How can a helical minibinder grip a surface made of strands, loops and a little helix, where greasy side chains sit among threonines and charged groups? Burying the greasy groups is favorable, but any polar group stripped of water needs a new partner. The target posing this problem is a DUF3168 domain-containing protein from Stappiaceae.

Target sequence: MSLSGVQTALRAGLFSLLKADGVLSGLLGPDRIFETPPRADAFPYLVLESMETRPLLTEIGEGMVHTLALSVFSRKLSRDEAAQAAGRAAEVLMTGPVSLTGNRLVNLTLTSVLSRKLRDGRGYRASSSLRAVTEPLT

Starting binder: MDELERYLAAMTEVMKQPNFDAEKDALVKEIAGMSEDDYALLLRAFNQAYAGNEGKRERANDFLDEIYRARLRYRRRQ

All structures here, and the direction of every shift in binding, are computed predictions that no measurement has confirmed. Each trial modifies the working design, the best so far, and its changes carry forward only where stated. Target residues are labelled as such; all others are the binder's.

Q: What do E36→I/R57→L, in a loop and helix 4 respectively, do to the starting binder?

A: Predicted affinity decreases. Neither version settles into a reliable position on the target, so contacts cannot explain the loss or assign it to either change.

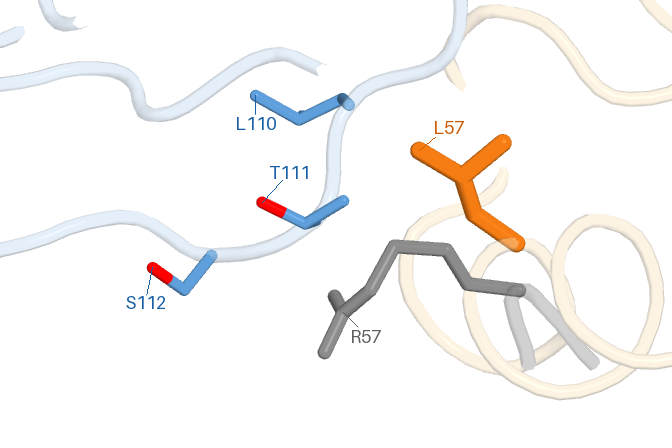
R57→L near target L110, T111 and S112, with the old side chain gray, the new one orange and target residues blue. The close-ups each come from a single predicted structure, whose polar contacts are dashed; the description keeps to bonds found in a majority of the models.

Q: How does R76→L, near the end of helix 4, fare?

A: Predicted binding is about the same. The leucine rests against target I60, a reasonable hydrophobic pairing, but brings no clear advantage over the uncertainly placed starting binder.

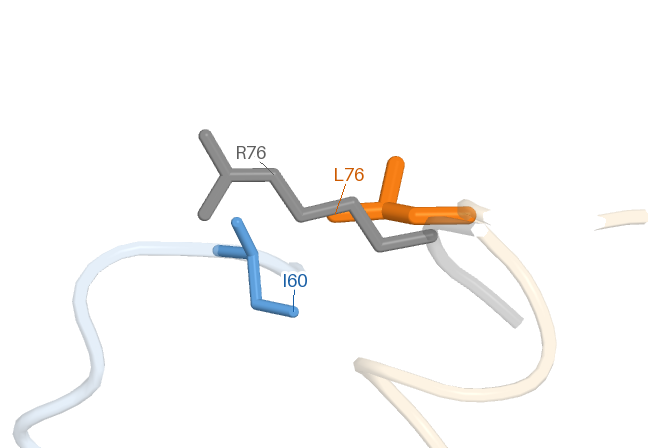
R76→L beside target I60.

Q: What follows from L64→Y/D65→R in helix 4?

A: The pair is predicted to diminish binding. It enlarges one side chain and reverses its neighbor's charge, but with no trustworthy placement before or after, the cause is unclear.

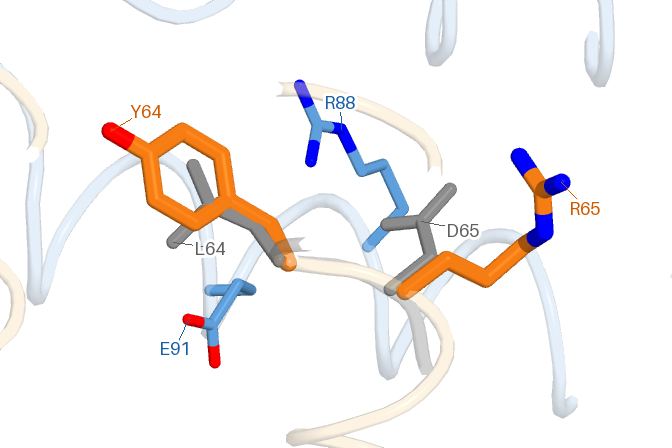
L64→Y/D65→R near target R88 and E91, with the old binder laid onto the new pose.

Q: What about R57→V in helix 4?

A: Predicted affinity increases, and V57 enters the working design. The binder now has a defined position, with valine against target T111. A compact nonpolar group may suit that threonine's methyl better than a long, charged arginine does. Leucine was tried here only alongside another change, so its own effect is unknown.

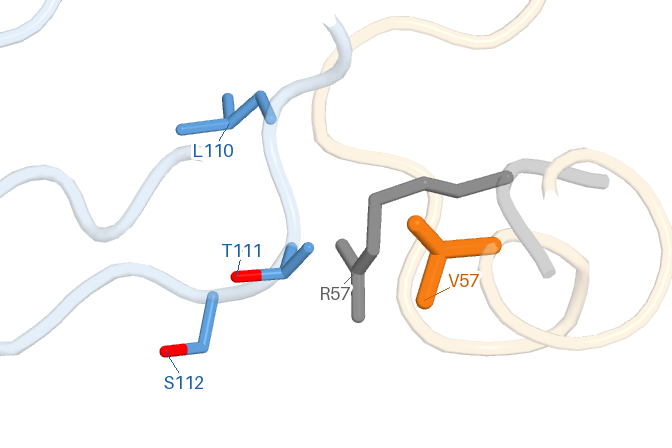
R57→V near target L110, T111 and S112.

Q: How does the working design respond to D65→S in helix 4?

A: The variant is expected to be a weaker binder. D65 forms a salt bridge with target R131, on a strand. Neutral serine cannot replace that charge, which may be why the binder's placement becomes uncertain.

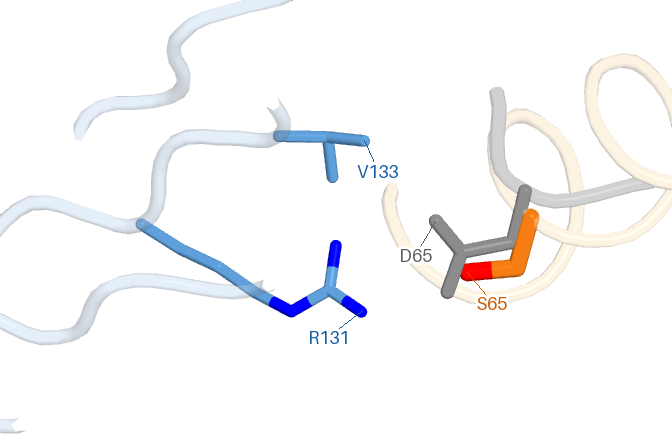
D65→S near target R131 and V133.

Q: What happens with R44→F/L72→Q, in helices 3 and 4?

A: Predicted affinity decreases. Phenylalanine still touches target T95 but cannot make arginine's hydrogen bond to its backbone. Glutamine keeps leucine's contact with target I60 and adds a hydrogen bond to target E135. The lost bond may outweigh the new one, though the changes are not separated.

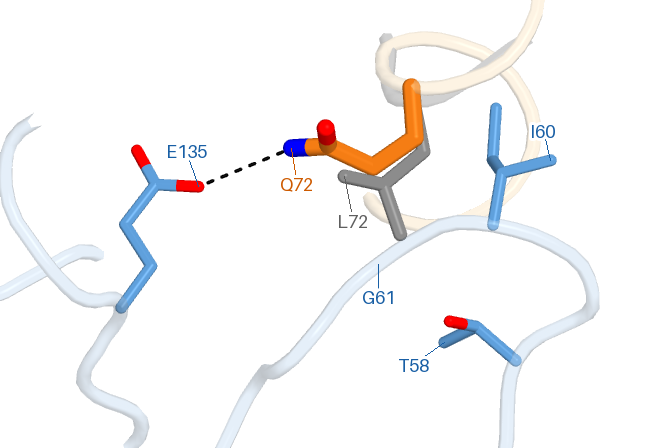
L72→Q near target T58, I60, G61 and E135.

Q: What does N61→D, in helix 4, do?

A: It is predicted to diminish binding. Aspartate keeps asparagine's hydrogen bond to target T109 and reaches target R131, without a salt bridge, while binder A51 loses contact with target M94. Partly burying an unpaired charge could be the cost.

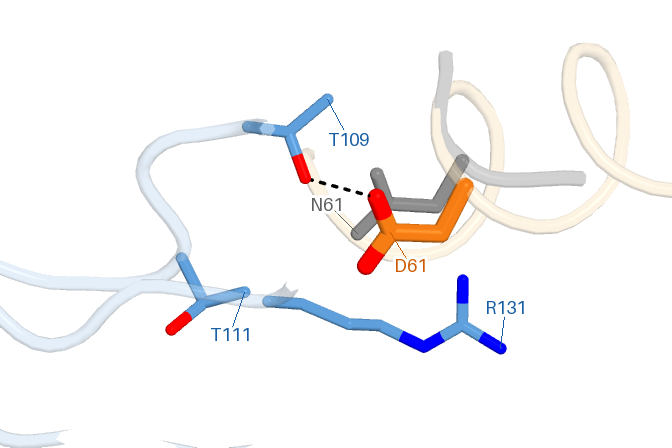
N61→D near target T109, T111 and R131.

Q: How does L72→N fare?

A: Predicted affinity holds roughly steady. Leucine's packing against target I60 gives way to a hydrogen bond with that loop residue's backbone, apparently an even trade.

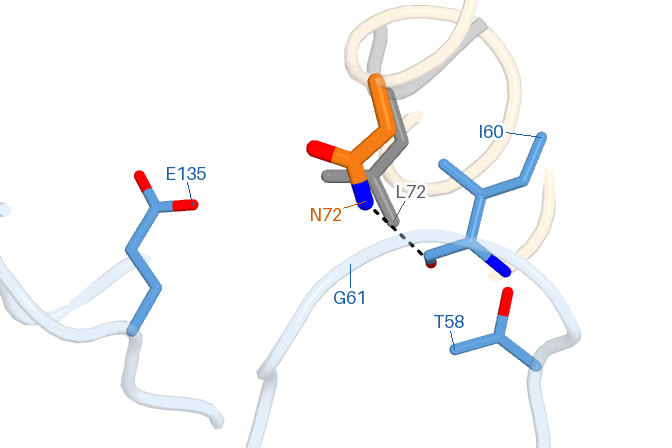
L72→N near target T58, I60, G61 and E135.

Q: What comes of D65→E/R69→S, both in helix 4?

A: Predicted affinity decreases sharply. Beforehand, D65 pairs with target R131 and R69 lies against target T58; afterward, the binder cannot be placed reliably. Glutamate keeps the charge, so its extra length may spoil the geometry, but losing R69 could also contribute.

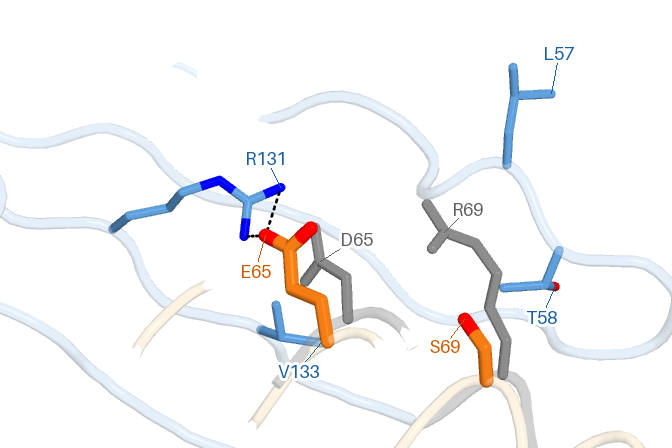
D65→E/R69→S near target L57, T58, R131 and V133.

Q: What is the effect of N61→I?

A: It is predicted to boost binding and is carried forward. The hydrogen bond to target T109 is replaced by packing against target T109 and R131. Since aspartate also reaches both residues yet fares worse, this spot seems to favor a nonpolar group covering their carbon atoms.

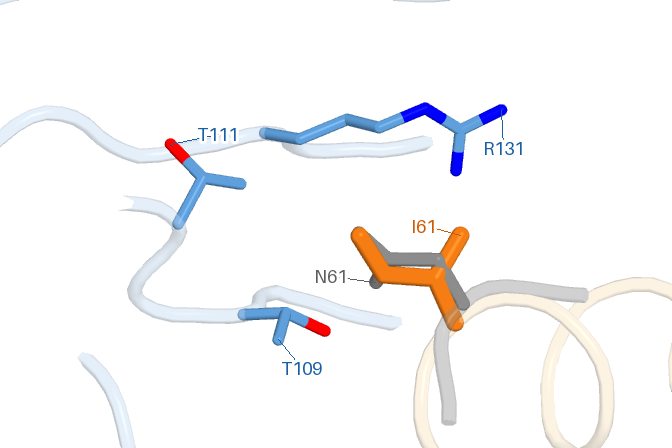
N61→I near target T109, T111 and R131.

Q: Where does R44→K/L72→F lead?

A: A weaker binder is expected. R44, here lying against target T95 and G96, becomes a lysine hydrogen-bonded to the backbone of target T95. Phenylalanine retains leucine's contacts with target I60 and G61, but binder Y68 loses target V133. The new ring might nudge Y68, although either change could be responsible.

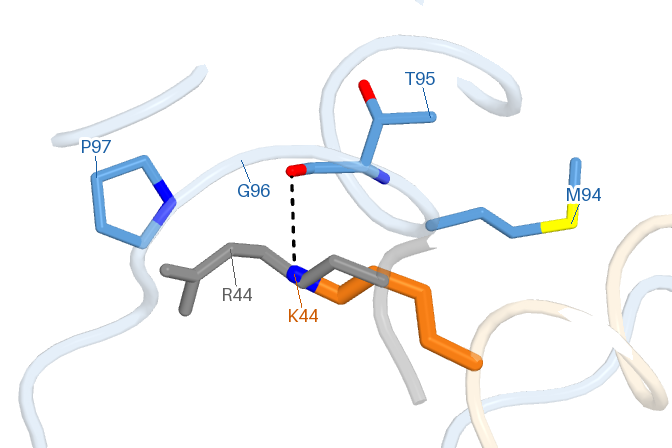
R44→K near target M94, T95, G96 and P97.

Q: What do Y68→F/R73→F, in helix 4, do?

A: They are predicted to diminish binding greatly. F68 keeps tyrosine's packing against target L56, V106, V133 and E135 and adds target G63, but loses the hydrogen bond to target E135. F73 rests on target I60, which arginine only grazes. Covering a carboxylate without supplying a hydroxyl partner is a plausible penalty, though this trial does not isolate it.

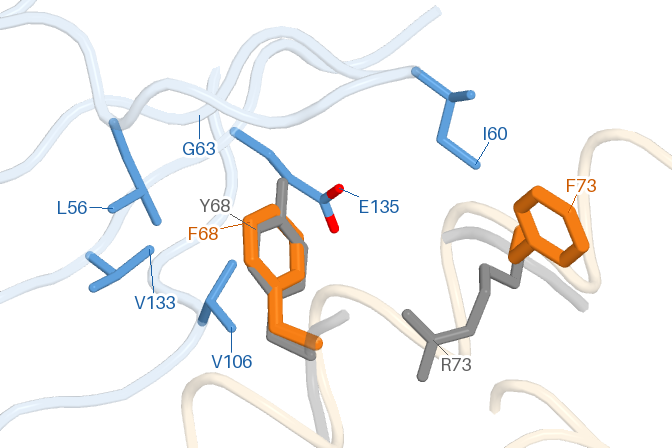
Y68→F/R73→F near target L56, I60, G63, V106, V133 and E135.

Q: How about E36→D/L43→P, in a loop and helix 3?

A: Predicted binding hardly shifts. The shorter aspartate gives up contact with target R104 but also escapes the like charge of target E135. Proline keeps leucine's contact with target N107 and adds target V106, though it can strain a helix. Gains and losses may cancel.

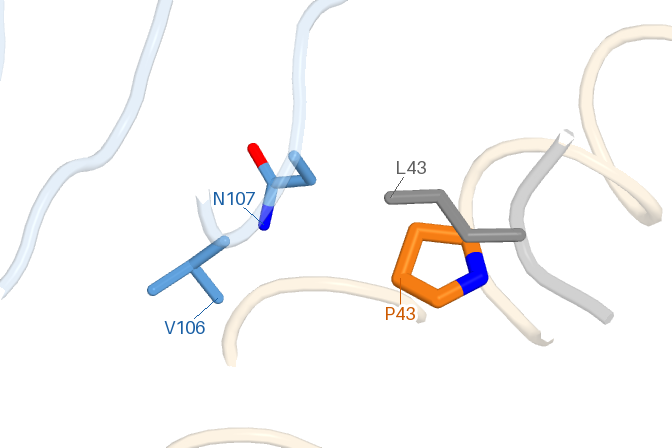
L43→P near target V106 and N107.

Q: What happens with N47→V in helix 3?

A: The variant is expected to be a much weaker binder. N47 nestles against target M94 and hydrogen-bonds to the backbones of target M94 and L108. Valine is similar in size but cannot form these bonds, and the binder's position becomes uncertain, suggesting that the amide is an anchor.

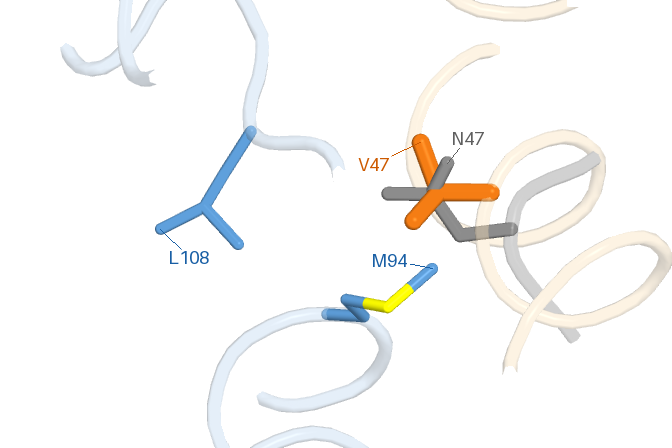
N47→V near target M94 and L108, with the variant laid onto the earlier design's pose.

Q: What follows from I31→S/A40→P, in helices 2 and 3?

A: Predicted affinity increases, and both changes join the working design. Neither position touches the target consistently, before or after. Elsewhere, Y50 gains a hydrogen bond to the backbone of target L110, and L64 takes over from I61 against target T109. The helices may seat differently, but neither change can be credited alone.

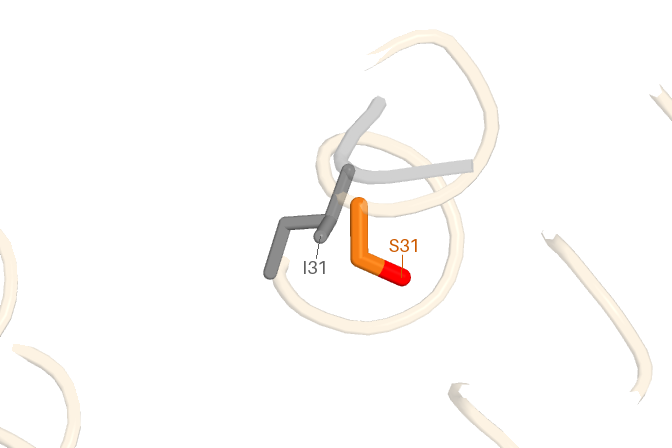
I31→S, with no target residue close enough to be drawn.

Q: How does R44→K/L64→S fare?

A: Predicted affinity decreases steeply. Lysine touches target T95 without the backbone hydrogen bond that R44 makes in this working design. Serine keeps leucine's contact with target N107 but not target T109. N47 also loses a hydrogen bond to target T109, and L72 loses target G61, so the pair appears to loosen both helices' fit.

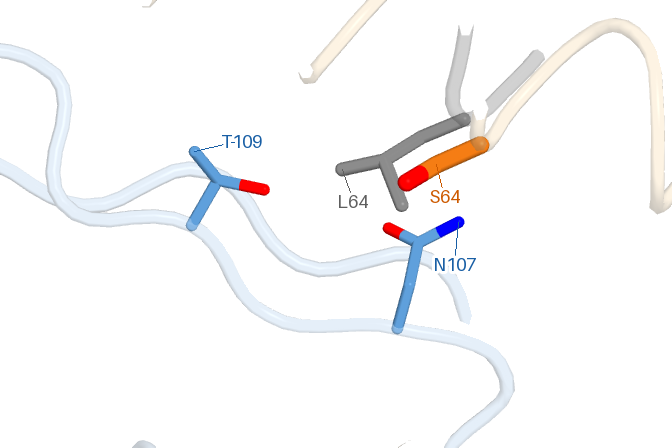
L64→S near target N107 and T109.

Q: What does R69→A do?

A: Predicted affinity is essentially unchanged. Arginine only brushes target T58, and alanine makes no lasting contact. This hints that D65→E drives the loss seen with D65→E/R69→S, although the working design has since changed.

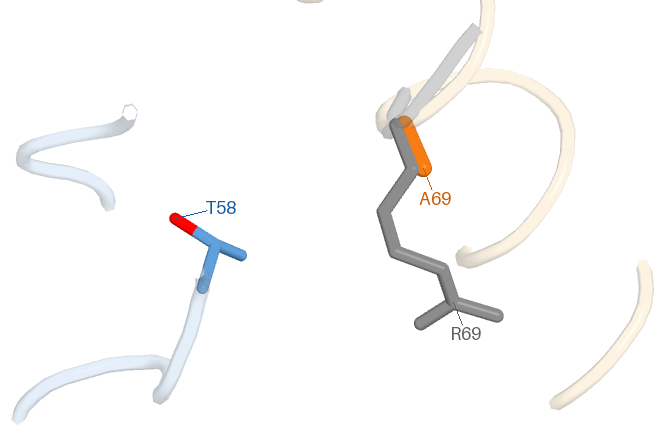
R69→A near target T58.

Q: What about R76→K?

A: The variant is expected to bind about as well. Arginine lies against target I60, whereas lysine scarcely reaches it. Together with the earlier leucine result, this suggests a tolerant position at the interface's edge.

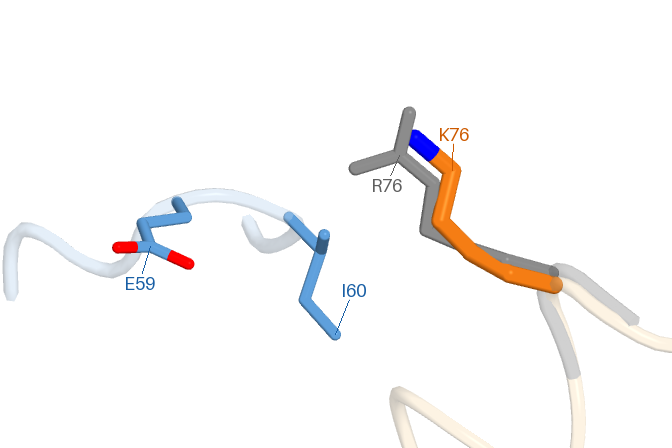
R76→K near target E59 and I60.

Q: What comes of F46→L/Y68→R, in helices 3 and 4?

A: The pair is predicted to diminish binding severely, and no dependable placement remains. F46 only skims target T109, while Y68 lies across target L56, V106 and V133 and hydrogen-bonds to target E135. Arginine probably cannot replace that aromatic packing, though losing F46 might also disturb the binder's fold.

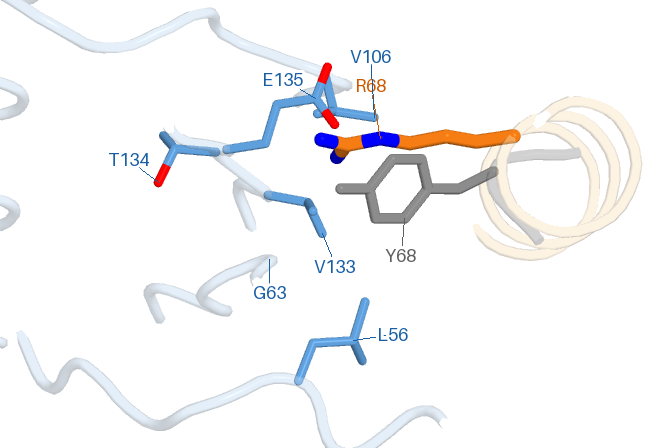
Y68→R near target L56, V106, V133 and E135, with the variant laid onto the earlier design's pose.

The best design overall carries I31→S/A40→P/R57→V/N61→I. Its interface is confidently modelled, and it is expected to be a far stronger binder than the start.

Final sequence: MDELERYLAAMTEVMKQPNFDAEKDALVKESAGMSEDDYPLLLRAFNQAYAGNEGKVERAIDFLDEIYRARLRYRRRQ

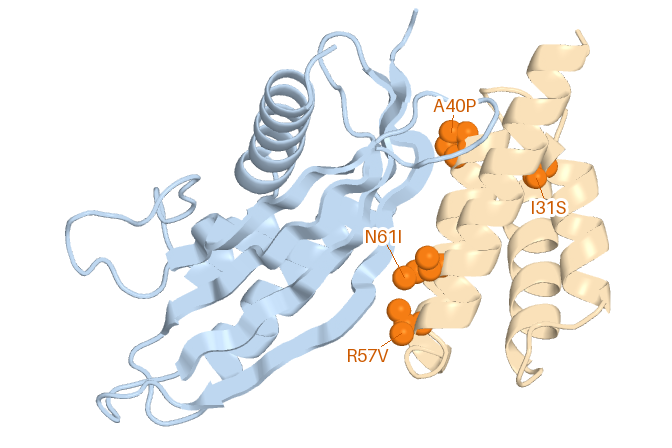
The final complex, with the target pale blue, the binder pale orange and side chains that differ from the start as orange spheres.

The predictions favor a binder whose helix 3 hydrogen-bonds to the target's backbone: Y39 to target V106, R44 to target T95, N47 to target M94 and L108, and Y50 to target L110. The evidence is strongest for the amide of N47. On helix 4, they favor nonpolar side chains over the strands, with V57 on target T111, I61 on target R131 and L64 on target N107 and T109. Beside these, D65 supplies a short acid for target R131, and Y68 offers a ring to the hydrophobic patch and a hydroxyl to target E135, which also pairs with R75.

Binder positions 69 and 76 appear tolerant, position 72 accepts asparagine, and changes away from the interface can help. The predictions disfavor removing the amide at 47 or the charge at 65, and putting an acid at 61. On the less direct evidence of paired changes, they also disfavor lengthening D65, shrinking L64, and replacing R44 or Y68.